Biochemist: The target is a transcriptional regulator, or possibly one domain of it: MIPTIRIIPRDVVAEKLAIAPAVLIRYEDRGLVHAVREGDVEGYSPTEVRRIWTILSFQRDLGINLAGVETILKLRDQMAQVHRRLDSFTRELRDLIERDSGSDFDSGSDVETDA

The starting nanobody, numbered sequentially along its chain, is: QVQLVESGGGLVQAGDSLRLSCAASGRTFSTYIMGWFRQALGKEREFVAVIGASGRSTYYTDSVKGRFTISRDNAKNTVYLQMNSLKPEDTAVYYCARIDLDGNEGFVDSEIYYYWGQGTQVTVSS

Backbone model:
């Protein structure tokens, strides 16, 4: 069985999004997206195409330059990390409350850690 | 201001190879996307190849894929076009270009500015 990697060629992406191919090269140079090569074809996974579309939406719909988009994506990642740590803390706190009430019957032997 | 000087053109026969060079003046060569374009007699200038600032990302027009290779040497401020398996339809004046996307600020729908060299003639006889 040959693994199926669905790569959308760079020129197809540029055409569908109505952008010059040089714009995609700039996104790659800035490390915002990652091109994949398979045989003679160089292009993007569907996940990367969605990332390109997100970047383009910020630029076209909100008028944000590329440096601003980089900053927004960085902040979004930081906010996601904060949410993840808050969720982890909330679970630990709930586990402590349930242990005091004597209802911790599904914890088995595991203890969650924030490593 | 940037100045671009192409060299390496000439008269060759079908199937031959040529290597074009483009020497760029000015600072910050390594931050710009570079490209090669060509213009055959009586035709509009057309895209051939583009290379990202780091040299890792390249893109080619369909008619030259597999035959032409764009590369750059940022230490020498130079862009190259290796042209293999040349055909008569490759006959054109070849131009090196610096491609500025909104002064490198990255507005996607802004004007694209091209800084052109003077061109070098490539003629491929059958």
């Amino acid at each position: 069985m040959i693994p199926t990697i669905r790569i959308i060629p760079r020129d197809v992406v540029a055409e569908k999004l109505a952008i010059a191919p040089a714009v995609l090269i700039r996104y790659e140079d800035r490390g915002l997206v990652h091109a994949v090569r398979e045989g003679d074809v160089e292009g993007y996974s569907p996940t990367e195409v969605r990332r390109i579309w997100t970047i383009l939406s910020f630029q076209r719909d909100l008028g944000i330059n590329l440096a601003g988009v980089e900053t927004i994506l960085k902040l979004r990642d930081q906010m996601a990390q904060v949410h993840r740590r808050l969720d982890s803390f909330t679970r630990e706190l709930r586990d402590l409350i349930e242990r005091d009430s004597g209802s911790d019957f599904d914890s088995g032997s595991d203890v969650e850690t924030d490593a | 201001q940037v100045q671009l000087v192409e060299s390496g053109g000439g008269l060759v026969q079908a199937g031959d190879s040529l290597r074009l060079s483009c020497a760029a003046s000015g600072r910050t060569f390594s931050t710009y996307i570079m490209g090669w374009f060509r213009q055959a007699l009586g035709k509009e200038r057309e895209f051939v190849a583009v290379i990202g600032a780091s040299g890792r990302s390249t893109y080619y027009t369909d008619s030259v894929k597999g035959r032409f290779t764009i590369s750059r040497d940022n230490a020498k401020n130079t862009v190259y076009l290796q042209m293999n398996s040349l055909k008569p339809e490759d006959t054109a004046v070849y131009y090196c270009a610096r491609i500025d996307l909104d002064g490198n600020e990255g507005f996607v729908d802004s004007e694209i500015y091209y800084y052109w060299g003077q061109g070098t003639q490539v003629t491929v006889s059958s």

Structural biologist: All the structures and effects here are computed rather than measured, so real binding may differ.

Biochemist: How does binding shift, if at all, with G52H, S57N and E105T together?

Structural biologist: It shifts downward in the prediction. In the binder's CDR2, Gly52 grazes the target's Ile25 and Asp29, while Ser57 rests on Ile25 and hydrogen-bonds to Glu28. Glu105 in CDR3 makes only slight contact. The variant has no reliable pose. Larger CDR2 side chains may crowd the target, but no single mutation can be blamed.

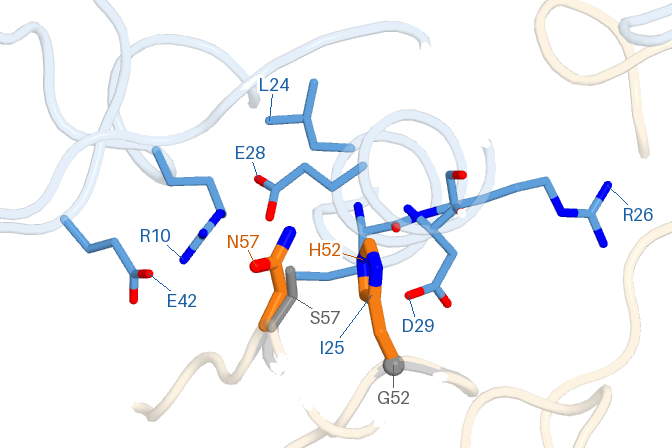
S57N and G52H overlaid on the starting pose near target Ile25, Glu28 and Asp29, with old side chains gray, new ones orange and target residues blue. Only one of the repeated predictions is pictured each time, with dashes for its possible hydrogen bonds; some don't hold up in repeat predictions, and the text doesn't count them.

Biochemist: What would you expect Y59D with E105R to do?

Structural biologist: Probably strengthen binding, so this becomes the parent, the best design so far. Tyr59 in CDR2 lies against the target's Arg10, Asp11 and Pro21. Aspartate keeps only Arg10, whose charge it complements, and the binder's Arg105 just brushes target Gln59. Binder Phe47, Val50 and Ile99 gain packing around target Pro21 and Ala22, although Asp109 loses its salt bridge to target Arg60. The two mutations share the credit.

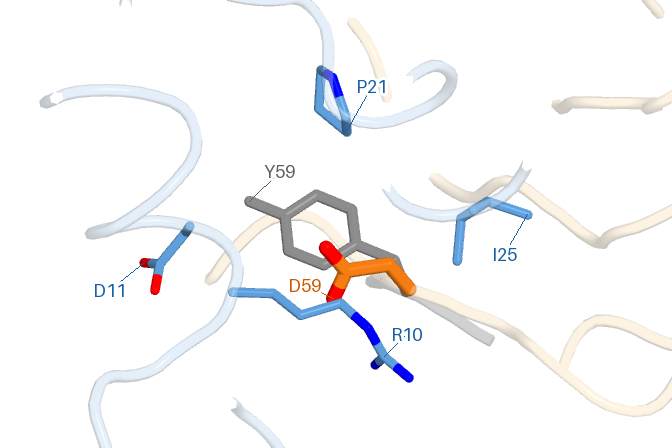
Y59D beside target Arg10, Asp11, Pro21 and Ile25.

Biochemist: Is D102Y enhancing, neutral or detrimental for affinity?

Structural biologist: Strongly detrimental, by prediction. Asp102 in CDR3 scarcely reaches the target's Arg26, and with tyrosine the binder finds no convincing placement. Such light contact explains little, though the acid may help through charge or by shaping the loop.

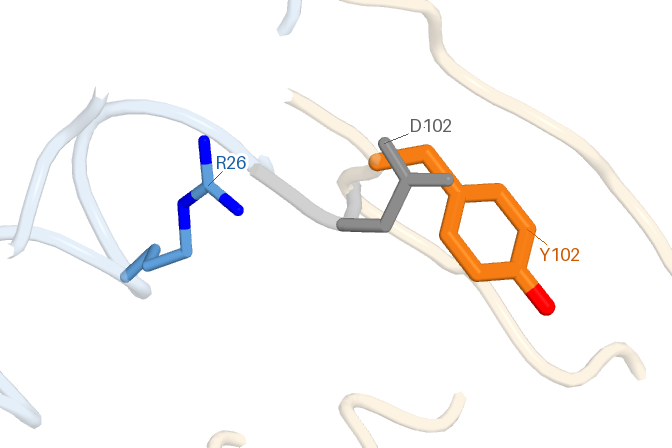
D102Y overlaid on the parent's pose near target Arg26.

Biochemist: Which way does binding move with L101W?

Structural biologist: Sharply downward, in the model. Leu101 in CDR3 packs against the target's Ala22, Val23 and Arg26, and its backbone hydrogen-bonds to Arg26. Tryptophan leaves the pose uncertain, perhaps because its large ring cannot fit against that helix.

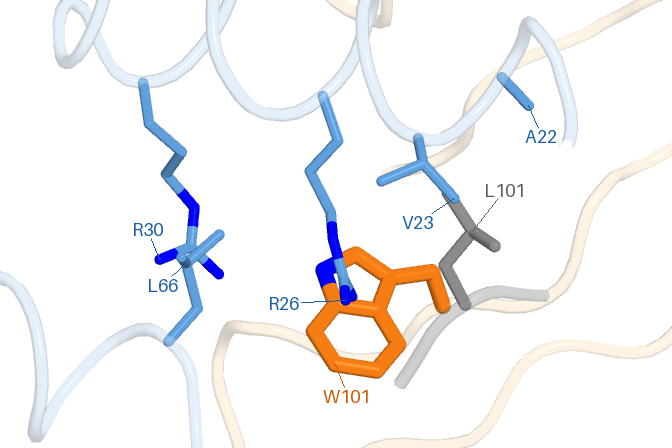
L101W overlaid on the parent's pose near target Ala22, Val23 and Arg26.

Biochemist: What do you expect from D59T?

Structural biologist: Probably weaker binding. The binder's Asp59 sits against target Arg10, and the threonine variant cannot be placed with confidence. Losing a negative charge beside that arginine is a plausible cause.

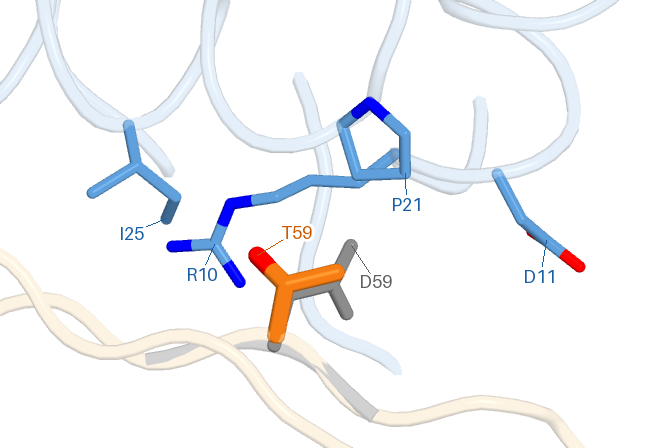
D59T overlaid on the parent's pose near target Arg10, Asp11, Pro21 and Ile25.

Biochemist: How would you classify G103D?

Structural biologist: As enhancing predicted affinity, and it is carried forward. Gly103 in CDR3 only skims the target's Arg26. Aspartate forms salt bridges with Arg26 and Arg30 and packs against Leu66, so the gain likely comes from placing an acid at this basic patch.

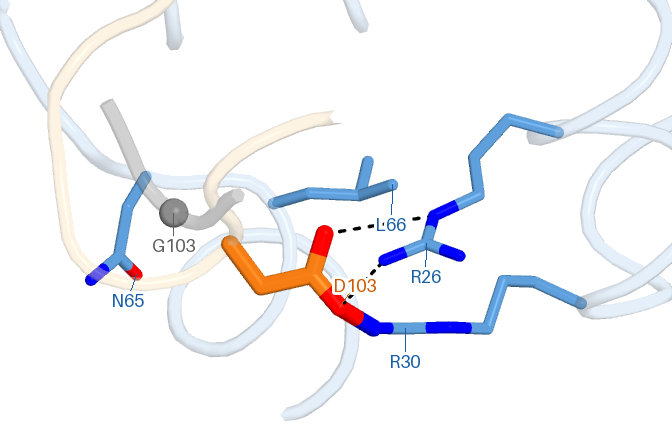
G103D with target Arg26, Arg30, Asn65 and Leu66.

Biochemist: Does binding shift with R105N?

Structural biologist: The modelled shift is downward. Arg105 in CDR3 lightly touches the target's Asn65 and Leu66, while asparagine reaches only Asn65. That small difference doesn't really explain the loss.

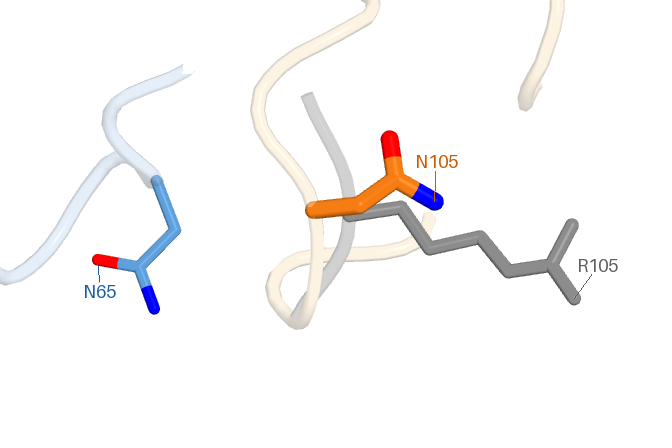
R105N near target Asn65.

Biochemist: What should G52R, S57L and F107H do together?

Structural biologist: Probably weaken binding a great deal. Phe107 in CDR3 nestles against the target's Ile19, Val23, Leu56 and Gln59, a mostly hydrophobic patch that should suit the more polar histidine less. Leucine also removes Ser57's hydrogen bond to target Glu28, and arginine adds bulk at binder position 52. No dependable pose emerges, and any of these could be responsible.

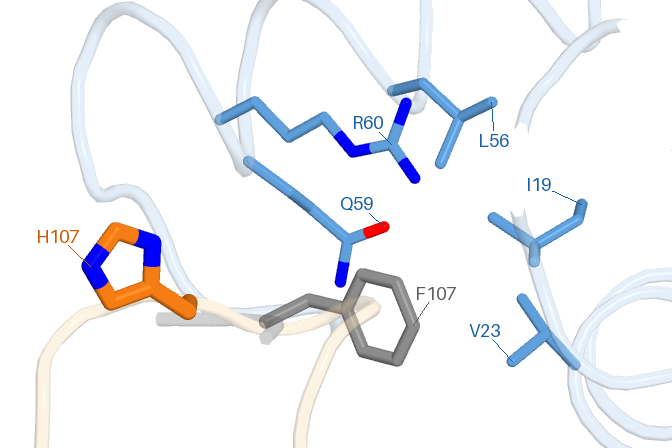
F107H overlaid on the parent's pose among target Ile19, Val23, Leu56, Gln59 and Arg60.

Biochemist: Where would you class I33M, A53R and L101N combined?

Structural biologist: As enhancing, in the prediction, and they give the new parent. In CDR1, Met33 keeps isoleucine's packing on the target's Ile25 and Arg26 and also reaches Ala22. In CDR2, Ala53 offers only a backbone hydrogen bond to target Asp29. Arginine adds packing, a further hydrogen bond and a salt bridge there, despite sitting near the like-charged Arg30.

Asn101 gives up leucine's packing and merely brushes target Arg30, so that packing appears dispensable in this combination. The binder's Asp59 also gains a salt bridge to target Arg10 and contact with Ile25, and the backbone of binder Asp100 bonds to target Arg26.

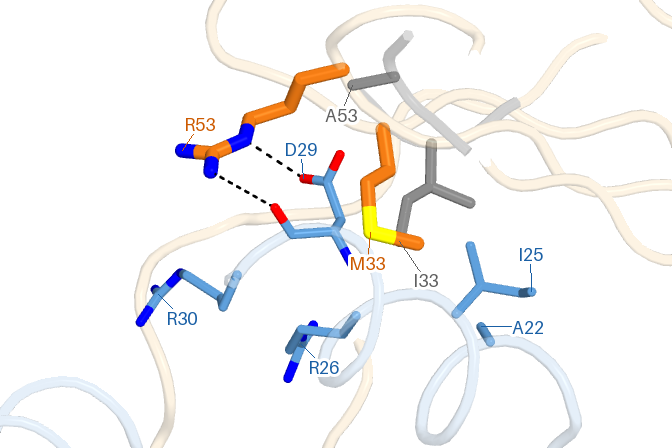
I33M and A53R with target Ala22, Ile25, Arg26, Asp29 and Arg30.

Biochemist: How does binding shift with M33I, back to the starting residue?

Structural biologist: Steeply downward, as computed. Isoleucine still meets the target's Ile25 and Arg26 but misses Ala22, which the binder's Ile99 now touches. Binder Asp59 also loses its salt bridge to target Arg10 and its packing on Ile25. This isolates Met33's contribution, and suggests that its longer, flexible side chain seats the binder better.

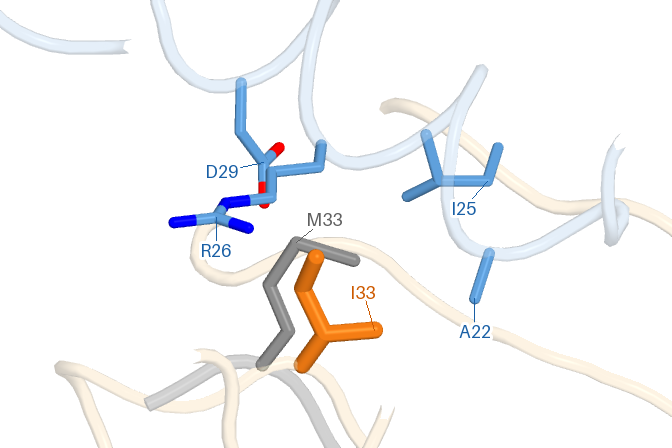
M33I with target Ala22, Ile25, Arg26 and Asp29.

Biochemist: What would you expect of G52S with R105N?

Structural biologist: Probably much weaker binding. The binder's Gly52 is barely in reach of target Ile25 and Asp29, its Arg105 now has no consistent contact, and the variant's position is unresolved. R105N is unfavorable alone in an earlier parent, so it may contribute, but this pair can't tell us about serine itself.

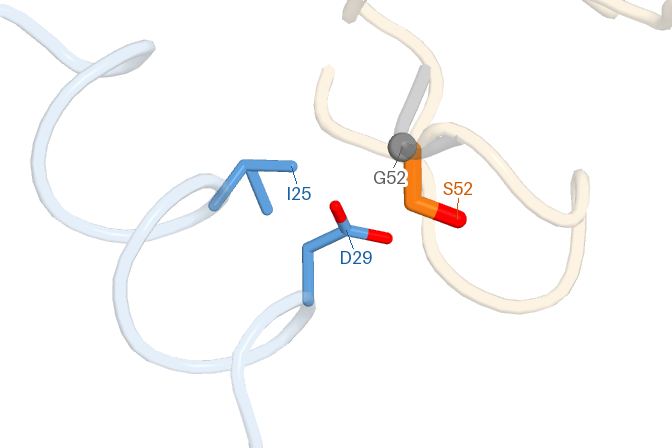
G52S overlaid on the parent's pose near target Ile25 and Asp29.

Biochemist: Are V50I and R53L together enhancing, neutral or detrimental?

Structural biologist: Very detrimental to predicted affinity. In CDR2, Val50 packs on the target's Ala22 and Ile25, and Arg53 pairs with Asp29. Leucine cannot form that salt bridge, and isoleucine may overfill valine's space. With no trustworthy pose, both explanations stay open.

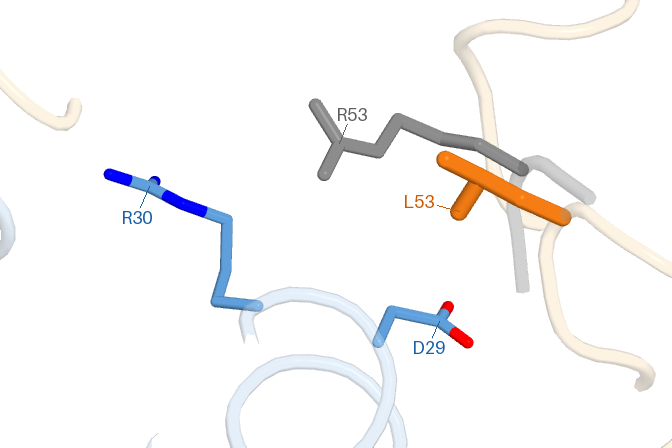
R53L near target Asp29 and Arg30.

Biochemist: Which way do S57F and G106Y move binding?

Structural biologist: Far downward, in the prediction. The binder's Ser57 hydrogen-bonds to target Glu28, and Gly106 in CDR3 skirts target Gln59, Gly63 and Ile64. With aromatic rings at both sites, the complex is no longer well defined. Crowding or the lost hydrogen bond could account for that.

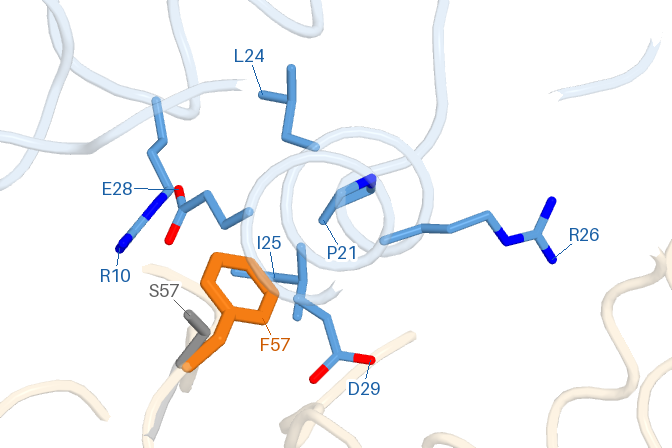
S57F overlaid on the parent's pose near target Ile25, Glu28 and Asp29.

Biochemist: What is G52S with Y113K likely to do?

Structural biologist: Probably strengthen binding, and both mutations are kept. Ser52 packs against the target's Asp29, which glycine hardly touches, though binder Asp59 loses its salt bridge to target Arg10. CDR3 position 113 has no lasting contact as either tyrosine or lysine. Serine evidently can fit here, but an indirect benefit from lysine can't be excluded.

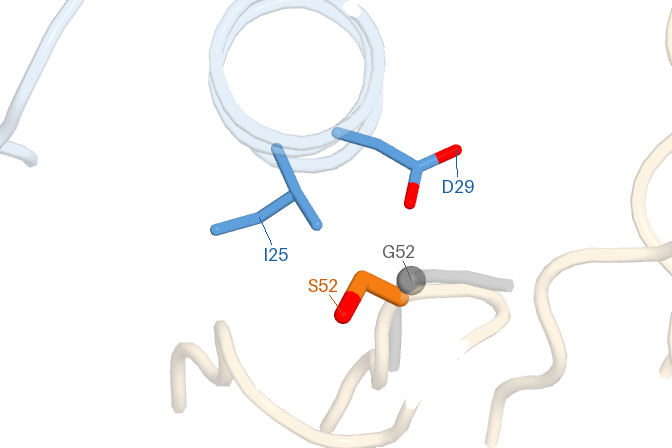
G52S with target Ile25 and Asp29.

Biochemist: How do you classify V108T?

Structural biologist: Enhancing, according to the model, so it becomes the parent. Val108 in CDR3 has no stable contact by this stage, whereas threonine grazes the target's Ala18 and Ala20. The binder's Asp103 also gains packing on target Arg26 and hydrogen bonds to Gln59. The similarly sized but polar side chain may help indirectly, by settling the loop.

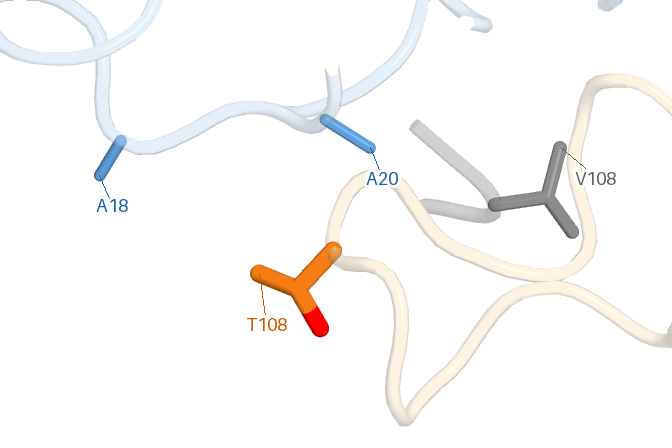
V108T near target Ala18 and Ala20, with the previous binder overlaid on the new pose.

Biochemist: How does binding shift with S52N, D59N and D103L?

Structural biologist: It drops a long way in the prediction. Leu103 still packs against the target's Arg26 and Leu66, but loses aspartate's salt bridge to Arg30 and its side-chain hydrogen bonds to Gln59 and the Leu66 backbone. Binder Asn104 also lets go of target Gly63.

There are new contacts: binder Asn52 hydrogen-bonds to target Asp29, Asn59 bonds to the backbone of target Pro21, and framework Lys65 pairs with target Asp11. They apparently cannot make up for removing acids beside the target's arginines, though the mutations aren't separated.

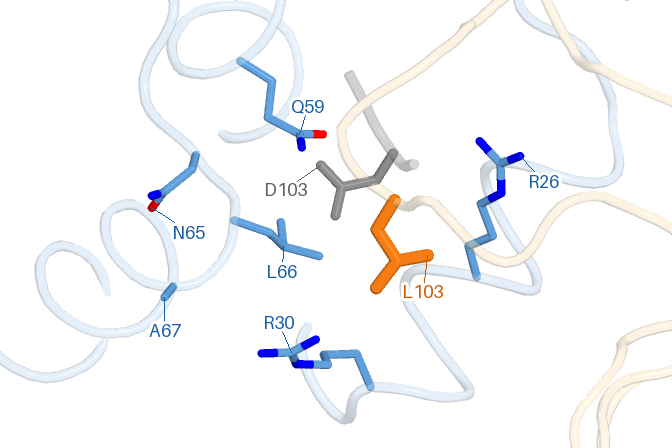
D103L with target Arg26, Arg30, Gln59 and Leu66.

Biochemist: What would you expect from S52R with R53I?

Structural biologist: Probably far weaker binding. The binder's Ser52 and Arg53 both contact target Asp29, with Arg53 supplying the salt bridge. Moving the arginine over by one position yields no credible pose. Position 52 may be too cramped for it, and isoleucine cannot replace the charge at 53.

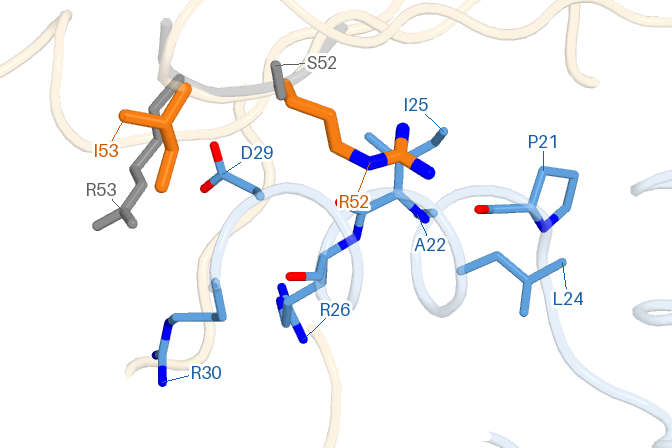
S52R and R53I overlaid on the parent's pose near target Ile25, Arg26, Asp29 and Arg30.

Biochemist: Which design comes out best overall?

Structural biologist: The V108T variant, which also carries I33M, G52S, A53R, Y59D, L101N, G103D, E105R and Y113K. Its interface is confidently modelled, and it is predicted to bind far better than the starting design.

Its sequence is: QVQLVESGGGLVQAGDSLRLSCAASGRTFSTYMMGWFRQALGKEREFVAVISRSGRSTDYTDSVKGRFTISRDNAKNTVYLQMNSLKPEDTAVYYCARIDNDDNRGFTDSEIKYYWGQGTQVTVSS

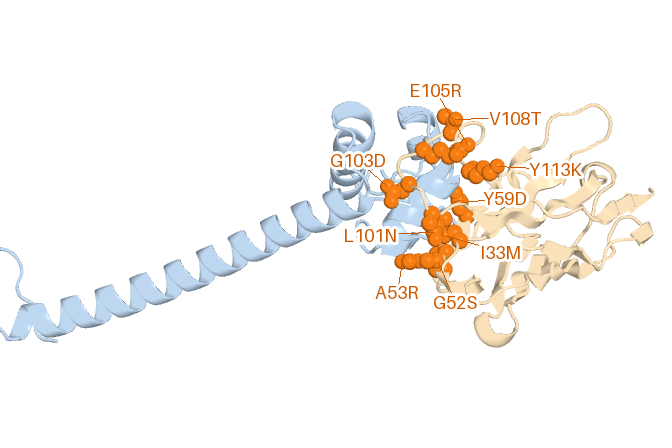
The final complex, with the target pale blue, the binder pale orange and side chains that differ from the start shown as orange spheres.

Biochemist: So what does this target want from a binder?

Structural biologist: The predictions favor matched charges around a hydrophobic center. On the binder, that means an acid at 103 for the target's Arg26 and Arg30, an acid at 59 beside Arg10, and arginine at 53 for Asp29. Binder Met33 and Val50 cover target Ala22 and Ile25, framework Phe47 rests on Pro21, and Phe107 fills the patch around Ile19, Val23 and Leu56. Single mutations support Met33, Asp59 and Asp103, while the case for the others rests on contacts and combined changes.

The predictions also favor small residues at binder positions 52, 57 and 106, with Ser57 bonding to target Glu28, though that evidence comes from combinations too. Asp102, Arg105 and Thr108 in CDR3 are preferred over the alternatives tried alone, despite little direct contact. Avoid large aromatics at 101 and 102, bulk at 52 and 57, and neutral replacements for the charged residues at 53, 59 and 103.